A methionine lay exposed on the β-sheet of the target, a PAS domain-containing protein from Erythrobacteraceae, amid mostly aliphatic side chains interrupted by serines. A 63-residue minibinder rested two helices on this surface. All structures and binding outcomes described here were computed, and none was measured in an experiment.

Target: MTTSERCAAIVTDPHQPDNPIVECNDQFLKLTGYERHEVIGRNCRFLTGPETDPKHSKLLHDAIAEQRPVVAEIINYRKDGTPFLNSVMIAPIFDADHSLTGFIGSQVDVSSYSPQTFASLREERAKRLAQNLTPRQRDVLSLLARGKPLKQIAFSLGLSERTVKMHRAAMLRSLQVATNAEAIRIAVRADI

Starting binder: MKKKKKRRKKIEKLFEIFGKLNQIFIPVILDSDLPEDEKEKILEKYHDELQEKVDEIDKELEE

Predicted starting complex, target first:
């Protein structure tokens, strides 16, 4: 429903270290909430955050490395920390000698067009992280999400508190979070 | 000076063409349950169109 407006767009330069943004339009600045000087010279990954699935970042990275076009829907973050579902299309640009000169990328906020997709991607990410937990890590997470203190978790599992702390630390690493509160949010989103 | 103005004009034209092509191709790619091989064919067609327009822009700006 934005057919009358230009989309947010960037150009990157793969000949500079880390393929930085070298051009962007005003629509990109408006979408992301960044100013131009905060964007130029940076790789687009600065838009990622806690709920961004690394699988989607890898799809974009691999397409850039292979010099092929790609489309992906990826959770990105505005400067104020607001997440949105970004429909990203990237394409290589070549000169007359068939030498790569750059990549051009578009960004479209599709959160309101695809609210179920946005929710589903966040849920899918949480479920995938939770599925990689060991049984003990999952047991600890489930009891934490029910508000159980470490002593009660240890008692329920027949383990020492030291052993529970070890499983909790491994669980936090497997979920890629730093705090129990973050882990509990993942448990809720994964329906644990 | 002339080189800087030419580059900025190229970028402006690129963003305009990119926007128009994306209005056509993004809905096709995102709103369907296309097999991956058909999605790749559509992306290749999109890229061919984009590159053709880039080549046209480059020719226009060399004059």
């Amino acid at each position: 429903m934005t057919t009358s407006e230009r989309c947010a767009a960037i150009v990157t330069d793969p000949h500079q270290p880390d393929n930085p943004i070298v051009e962007c339009n005003d629509q990109f600045l408006k979408l992301t909430g960044y100013e131009r000087h905060e964007v130029i010279g940076r790789n687009c990954r600065f838009l990622t955050g806690p709920e961004t699935d690394p699988k989607h970042s890898k799809l974009l990275h691999d397409a850039i490395a292979e010099q092929r076009p790609v489309v992906a829907e990826i959770i990105n973050y505005r400067k104020d920390g607001t997440p949105f579902l970004n429909s990203v299309m990237i394409a290589p640009i070549f000169d007359a000698d068939h030498s790569l000169t750059g990549f051009i990328g578009s960004q479209v906020d599709v959160s309101s067009y695809s609210p179920q997709t946005f929710a589903s991607l966040r849920e899918e990410r949480a479920k995938r992280l939770a599925q990689n937990l060991t049984p003990r890590q999952r047991d600890v997470l489930s009891l934490l999400a029910r508000g159980k203190p470490l002593k009660q978790i240890a008692f329920s599992l027949g383990l020492s508190e030291r052993t529970v702390k070890m499983h909790r630390a491994a669980m936090l690493r497997s979920l890629q979070v730093a705090t129990n509160a973050e882990a509990i949010r993942i448990a809720v989103r994964a329906d644990i | 000076m002339k080189k800087k103005k030419k580059r900025r004009k190229k970028i402006e034209k690129l963003f305009e063409i990119f926007g128009k092509l994306n209005q056509i191709f993004i809905p096709v790619i995102l709103d369907s349950d296309l097999p991956e091989d058909e999605k790749e064919k559509i992306l290749e067609k999109y890229h061919d169109e984009l590159q053709e327009k880039v080549d046209e822009i480059d020719k226009e700006l060399e004059e």

At the outset, binder helix 1 set F15 against target A9–V11, E23–N25 and I104, hydrogen-bonded through N22 to target S106, and touched the methionine, M89, with I26. Helix 2 ran along target P69–V71 and P92–F94. Each mutant was made from the parent, the best binder so far, and all mutations refer to the binder.

## Mutant 1: position 7

R7→N ranked about level with the parent. The arginine, early in helix 1, had formed a salt bridge with target E23, whereas the shorter, neutral asparagine found no lasting partner. That ion pair apparently contributed little, and the starting design remained the parent.

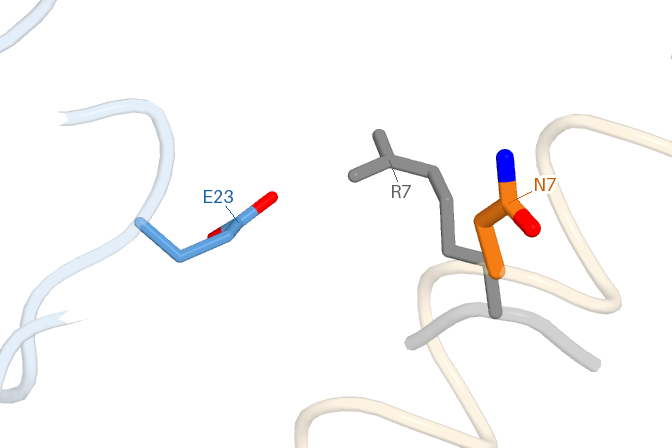
R7→N beside target E23, with the old side chain in gray, the new one in orange and the target in blue. These views use one predicted model apiece and draw its polar contacts as dashes; only those that persist from model to model count as bonds in the text.

## Mutant 2: both helices

F18→I + I26→L + Q51→N + V54→A left predicted binding essentially unchanged. Binder I18 held target I104 and S106 but gave up A9 and G105, and residue 26 moved from target M89 to V108. On helix 2, N51 hydrogen-bonded to the backbone of target P92 as well as F94, while the small A54 only grazed target I93. Gains and losses may have cancelled, and the mutations were not kept.

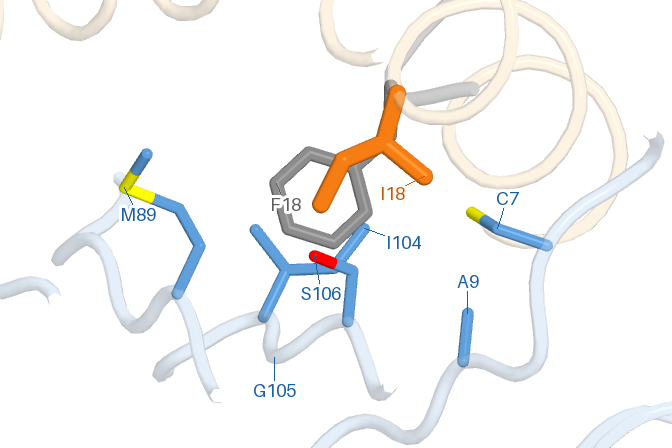
F18→I among target A9, M89 and I104–S106.

## Mutant 3: positions 18 and 29

The calculation favored F18→I + I29→P, which became the parent. Replacing the ring at 18 with a branched aliphatic group traded target A9 and G105 for M89, preserving I104 and S106. Binder P29 left target V71 and merely brushed E73, while binder P27 took over V71. Binder F15 lost target I104, and binder I26 lost M89. Proline may have reshaped the end of helix 1, but neither mutation was tested alone.

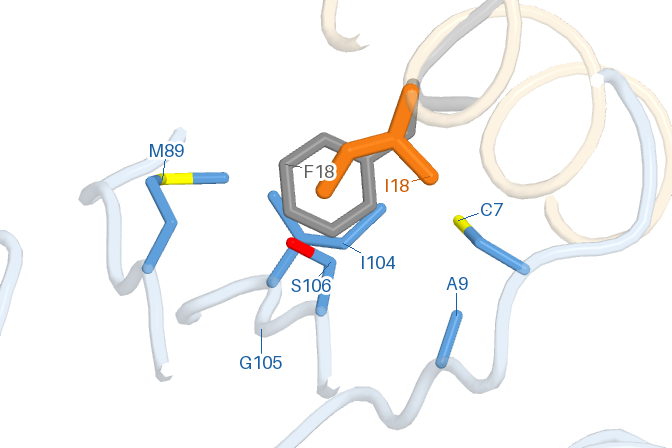
F18→I with target M89, I104 and S106 nearby.

## Mutant 4: position 26

With I26→L, predicted binding was stronger. The isoleucine had no stable contact in this parent, whereas leucine reached target V71 and M89. Leucine branches farther from the backbone, which probably suited both the helix and this nonpolar patch. Binder F15 regained target I104 and binder V28 met target V110, although binder R7 and P27 lost their partners. L26 was carried forward.

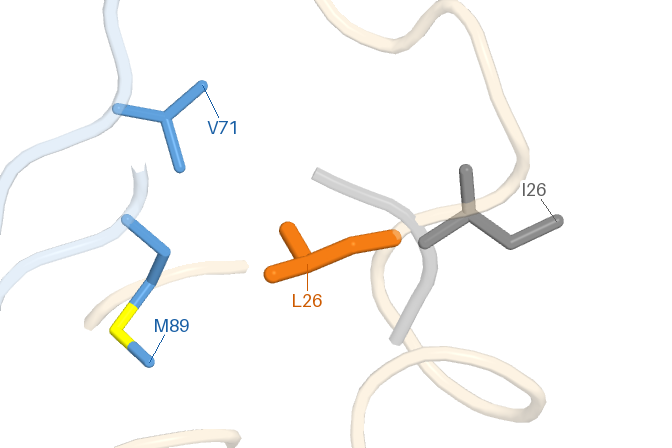
I26→L next to target V71 and M89.

## Mutant 5: position 22

N22→H ranked far worse and was dropped. Asparagine had simply hydrogen-bonded to target S106; histidine bonded to both S87 and S106 and lay across target S87–M89 and S106–V108. Meanwhile binder L26 slipped from target V71 and M89 to V108, and binder V28 lost target V110. In this parent the ring may have disturbed neighboring packing without adequate compensation, though the contacts hardly explained so large a fall.

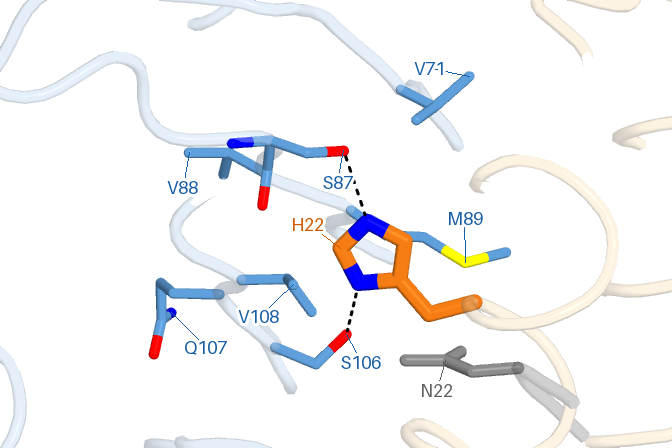
N22→H facing target S87–M89 and S106–V108.

## Mutant 6: positions 11, 16, 50 and 54

I11→M + E16→I + L50→F + V54→F was strongly disfavored by the calculation. Binder M11 retained target V11 and E23, but I16 replaced a salt bridge to target R6 with plain packing. On helix 2, both phenylalanines abandoned target I93, F50 settling on target A91 and F54 finding no partner. The rings may have been too bulky there, although the blame could not be assigned. The parent stood.

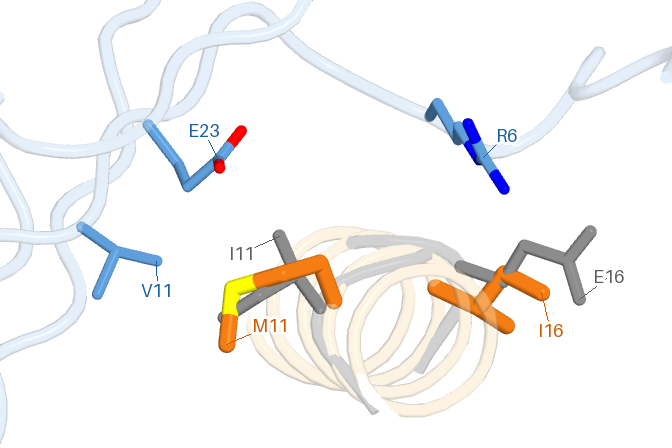
I11→M + E16→I near target R6, V11 and E23.

## Mutant 7: positions 5, 15, 46 and 47

By the model, K5→E + F15→W + Y46→F + H47→A was about as likely to bind as the parent, which stayed. The binder shifted, with W15 exchanging target I104 for R6 and F46 adding target A91 to M89. Binder A47 kept target P69 but lost F94 and P92, including the backbone hydrogen bond, and binder L26 left target V71 and M89. Residue 5 remained uninvolved. New contacts, including a restored salt bridge from binder R7 to target E23, perhaps offset the losses.

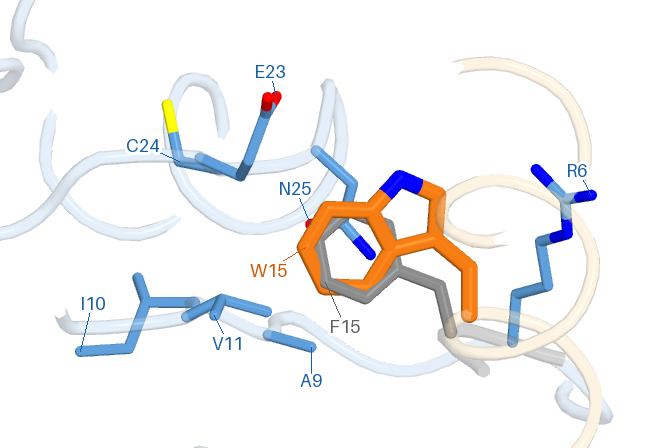
F15→W near target R6, A9–V11 and E23–N25, with the old binder superposed on the new pose.

## Mutant 8: positions 8 and 44

R8→K + E44→Q made no appreciable difference to the ranking and was not adopted. Neither position engaged the target consistently before or after, so swapping one cation and neutralizing one acid had little to act on.

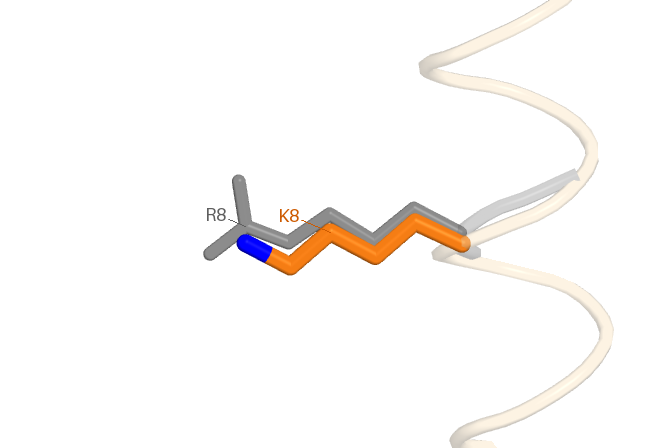
R8→K, with no target residue near enough to draw.

## Mutant 9: position 15

On its own, F15→W was expected to bind about as well as the parent. The indole covered the same target stretches, A9–V11 and E23–N25, gaining R6 and losing I104. Binder E12 paired with target R6, while binder I11 lost target V11. The patch seemed to accept a larger ring without rewarding it, and F15 stayed.

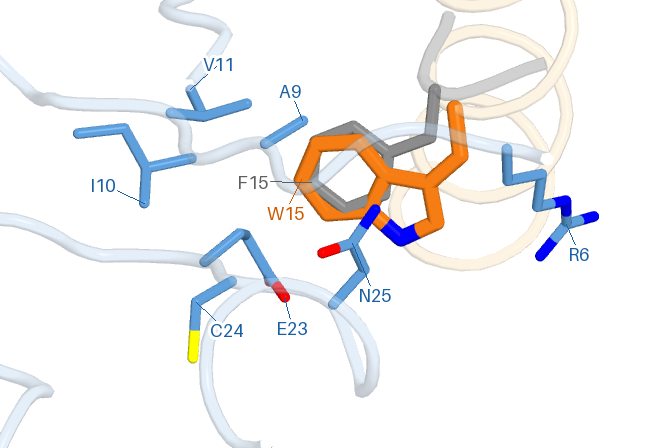
F15→W against target R6, A9–V11 and E23–N25.

## Mutant 10: positions 15, 19, 28 and 46

Predicted binding was weaker for F15→Y + G19→M + V28→I + Y46→F, and it was set aside. Tyrosine hydrogen-bonded to the backbone of target C24 but surrendered I10, V11, E23 and I104. Binder M19 reached target R6, where glycine had skimmed C7, and binder F46 stayed on target M89. Binder I28 retained target Y113 but lost V108 and V110, and binder H47 lost target F94. Thinner packing overall was a plausible cause.

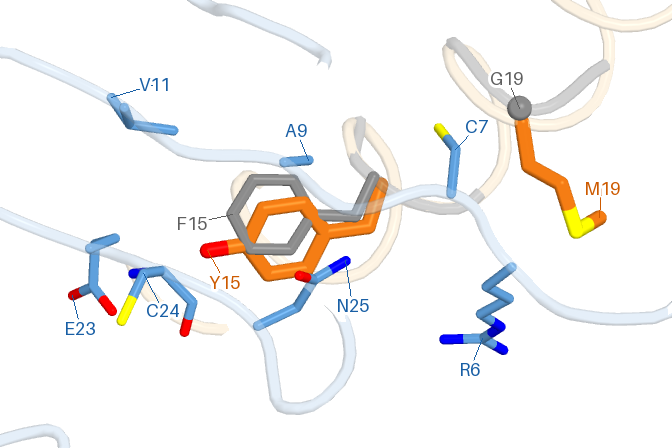
F15→Y + G19→M around target R6, C7, A9 and E23–N25.

## Mutant 11: positions 22, 30, 31 and 51

N22→I + L30→A + D31→Y + Q51→V ranked worse, leaving the parent in place. Binder I22 touched target M89 and S106 but could not hydrogen-bond to the serine, and binder V51 forfeited the bond to the backbone of target F94. Binder A30 lost a marginal contact with target E73. New contacts from binder Y31 to target V71 and binder S32 to target E73 apparently did not make up for these losses.

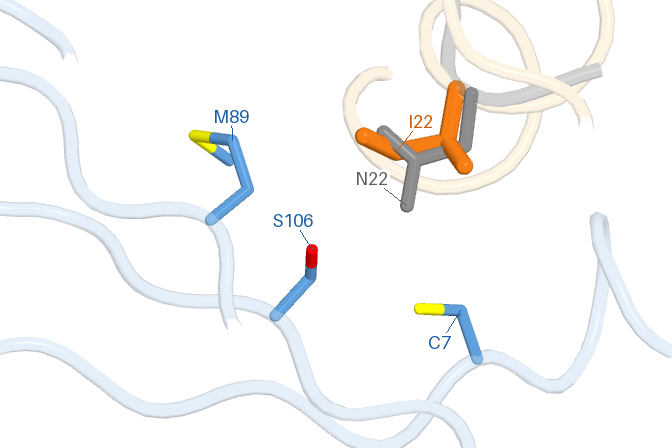
N22→I beside target C7, M89 and S106.

## Mutant 12: positions 11, 22, 29 and 31

The model judged I11→A + N22→Y + P29→V + D31→T less likely to bind, and it was discarded. Binder A11 no longer reached target V11, and Y22 lay on target M89 and S106 without the hydrogen bond. Binder V29 gave up target Y113 for a glancing touch on V71, while residue 31 stayed unengaged. As in mutant 5, a ring at 22 came with binder L26 leaving target V71 and M89, which may have contributed.

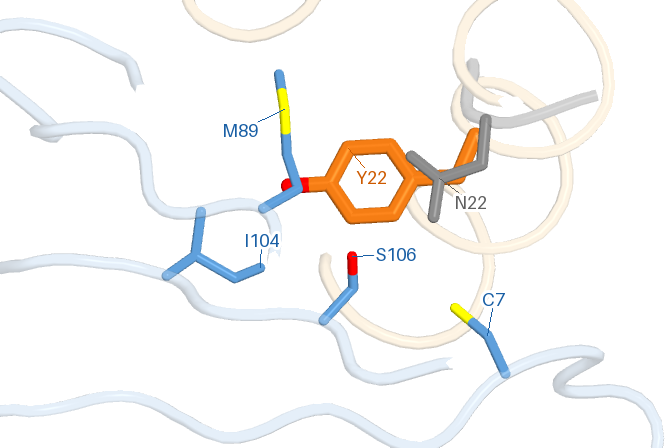
N22→Y among target C7, M89, I104 and S106.

## Mutant 13: position 3

K3→E was neither favored nor disfavored. This charge reversal near the binder's N-terminus involved no persistent target contact in either form, and the lysine was retained.

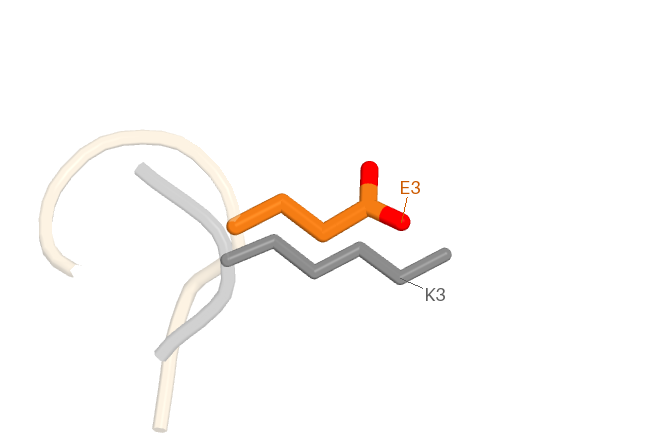
K3→E, with no target residue within drawing distance.

## Mutant 14: position 15 revisited

F15→Y alone ranked alongside the parent and was not kept. It again covered only target A9, C24 and N25, with a hydrogen bond to the C24 backbone that perhaps repaid the lost packing. The decline of mutant 10 therefore probably required its other mutations.

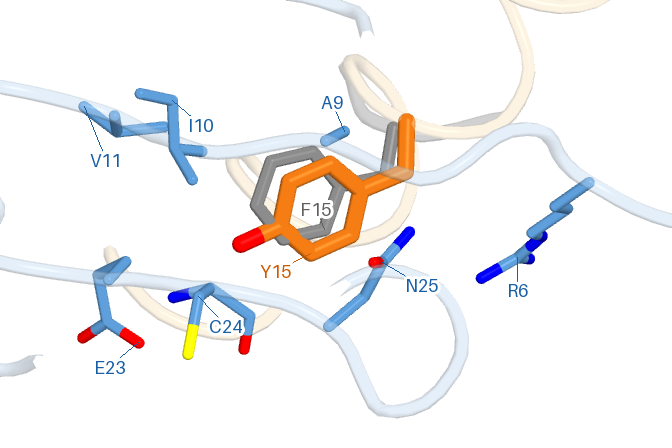
F15→Y by target A9–V11 and E23–N25.

## Mutant 15: positions 7, 22, 29 and 63

R7→W + N22→H + P29→K + E63→Q was expected to be a stronger binder and became the parent. In a shifted pose, binder W7 hydrogen-bonded to target E23, where arginine had been idle. H22 again spanned target S87–M89 and S106–V108, bonding to both serines. Binder K29 left target Y113 to lie on V71 and form a salt bridge with E73; binder Q63 stayed free.

Binder L26 still lost target V71 and M89, and binder V28 lost V110, but now binder F25 and K29 covered V71. That compensation might explain why histidine, so costly alone, was accommodated here, though no single mutation could be credited.

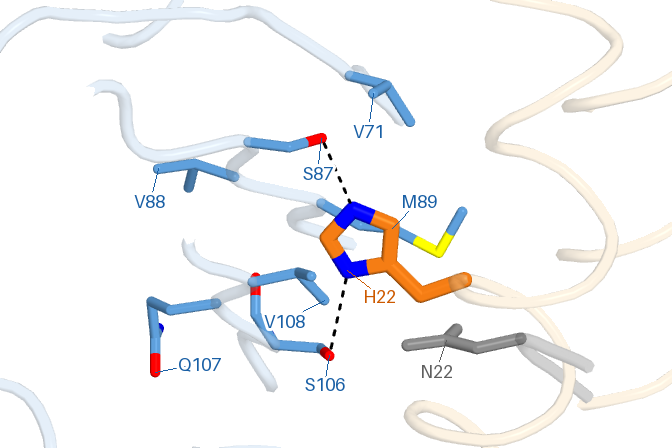
N22→H with target V71, S87–M89 and S106–V108.

## What the target wanted

Mutant 15 was the best design, ranking far better than the start with a confidently predicted interface. It carried R7→W + F18→I + N22→H + I26→L + I29→K + E63→Q.

Final binder: MKKKKKWRKKIEKLFEIIGKLHQIFLPVKLDSDLPEDEKEKILEKYHDELQEKVDEIDKELEQ

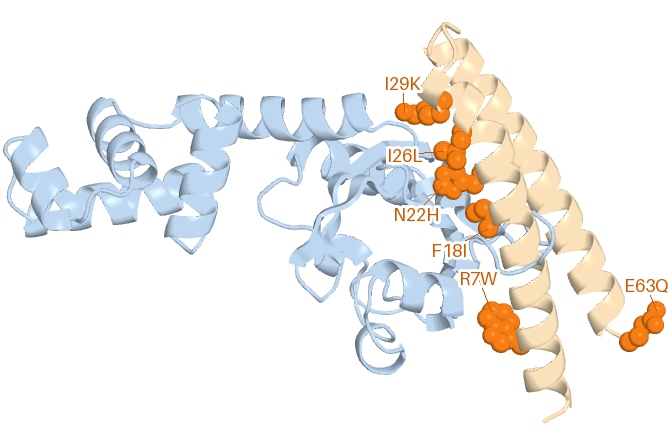
The final complex, with the target in pale blue, the binder in pale orange and side chains that differ from the start as orange spheres.

The predictions favored a nonpolar binder face with a few well-placed polar groups. On helix 1, that meant an aromatic ring at 15, where phenylalanine, tryptophan and tyrosine served about equally, and aliphatic side chains at 11, 18 and 26. Leucine at 26 was the only gain isolated to one mutation. The preferred designs hydrogen-bonded from 22 to target S106, using asparagine or, only alongside other changes, histidine. The best also placed a lysine at 29 across target V71 and E73. On helix 2, they kept L50 and V54 against target I93, with H47 and Q51 bonding to the backbone of target P92 and F94.

The calculation disfavored histidine at 22 by itself, as well as combinations that removed the bond to target S106 or put phenylalanines at binder 50 and 54. Changing charges away from the interface achieved little, and extra contacts at one residue did not guarantee stronger predicted binding when its neighbors lost theirs.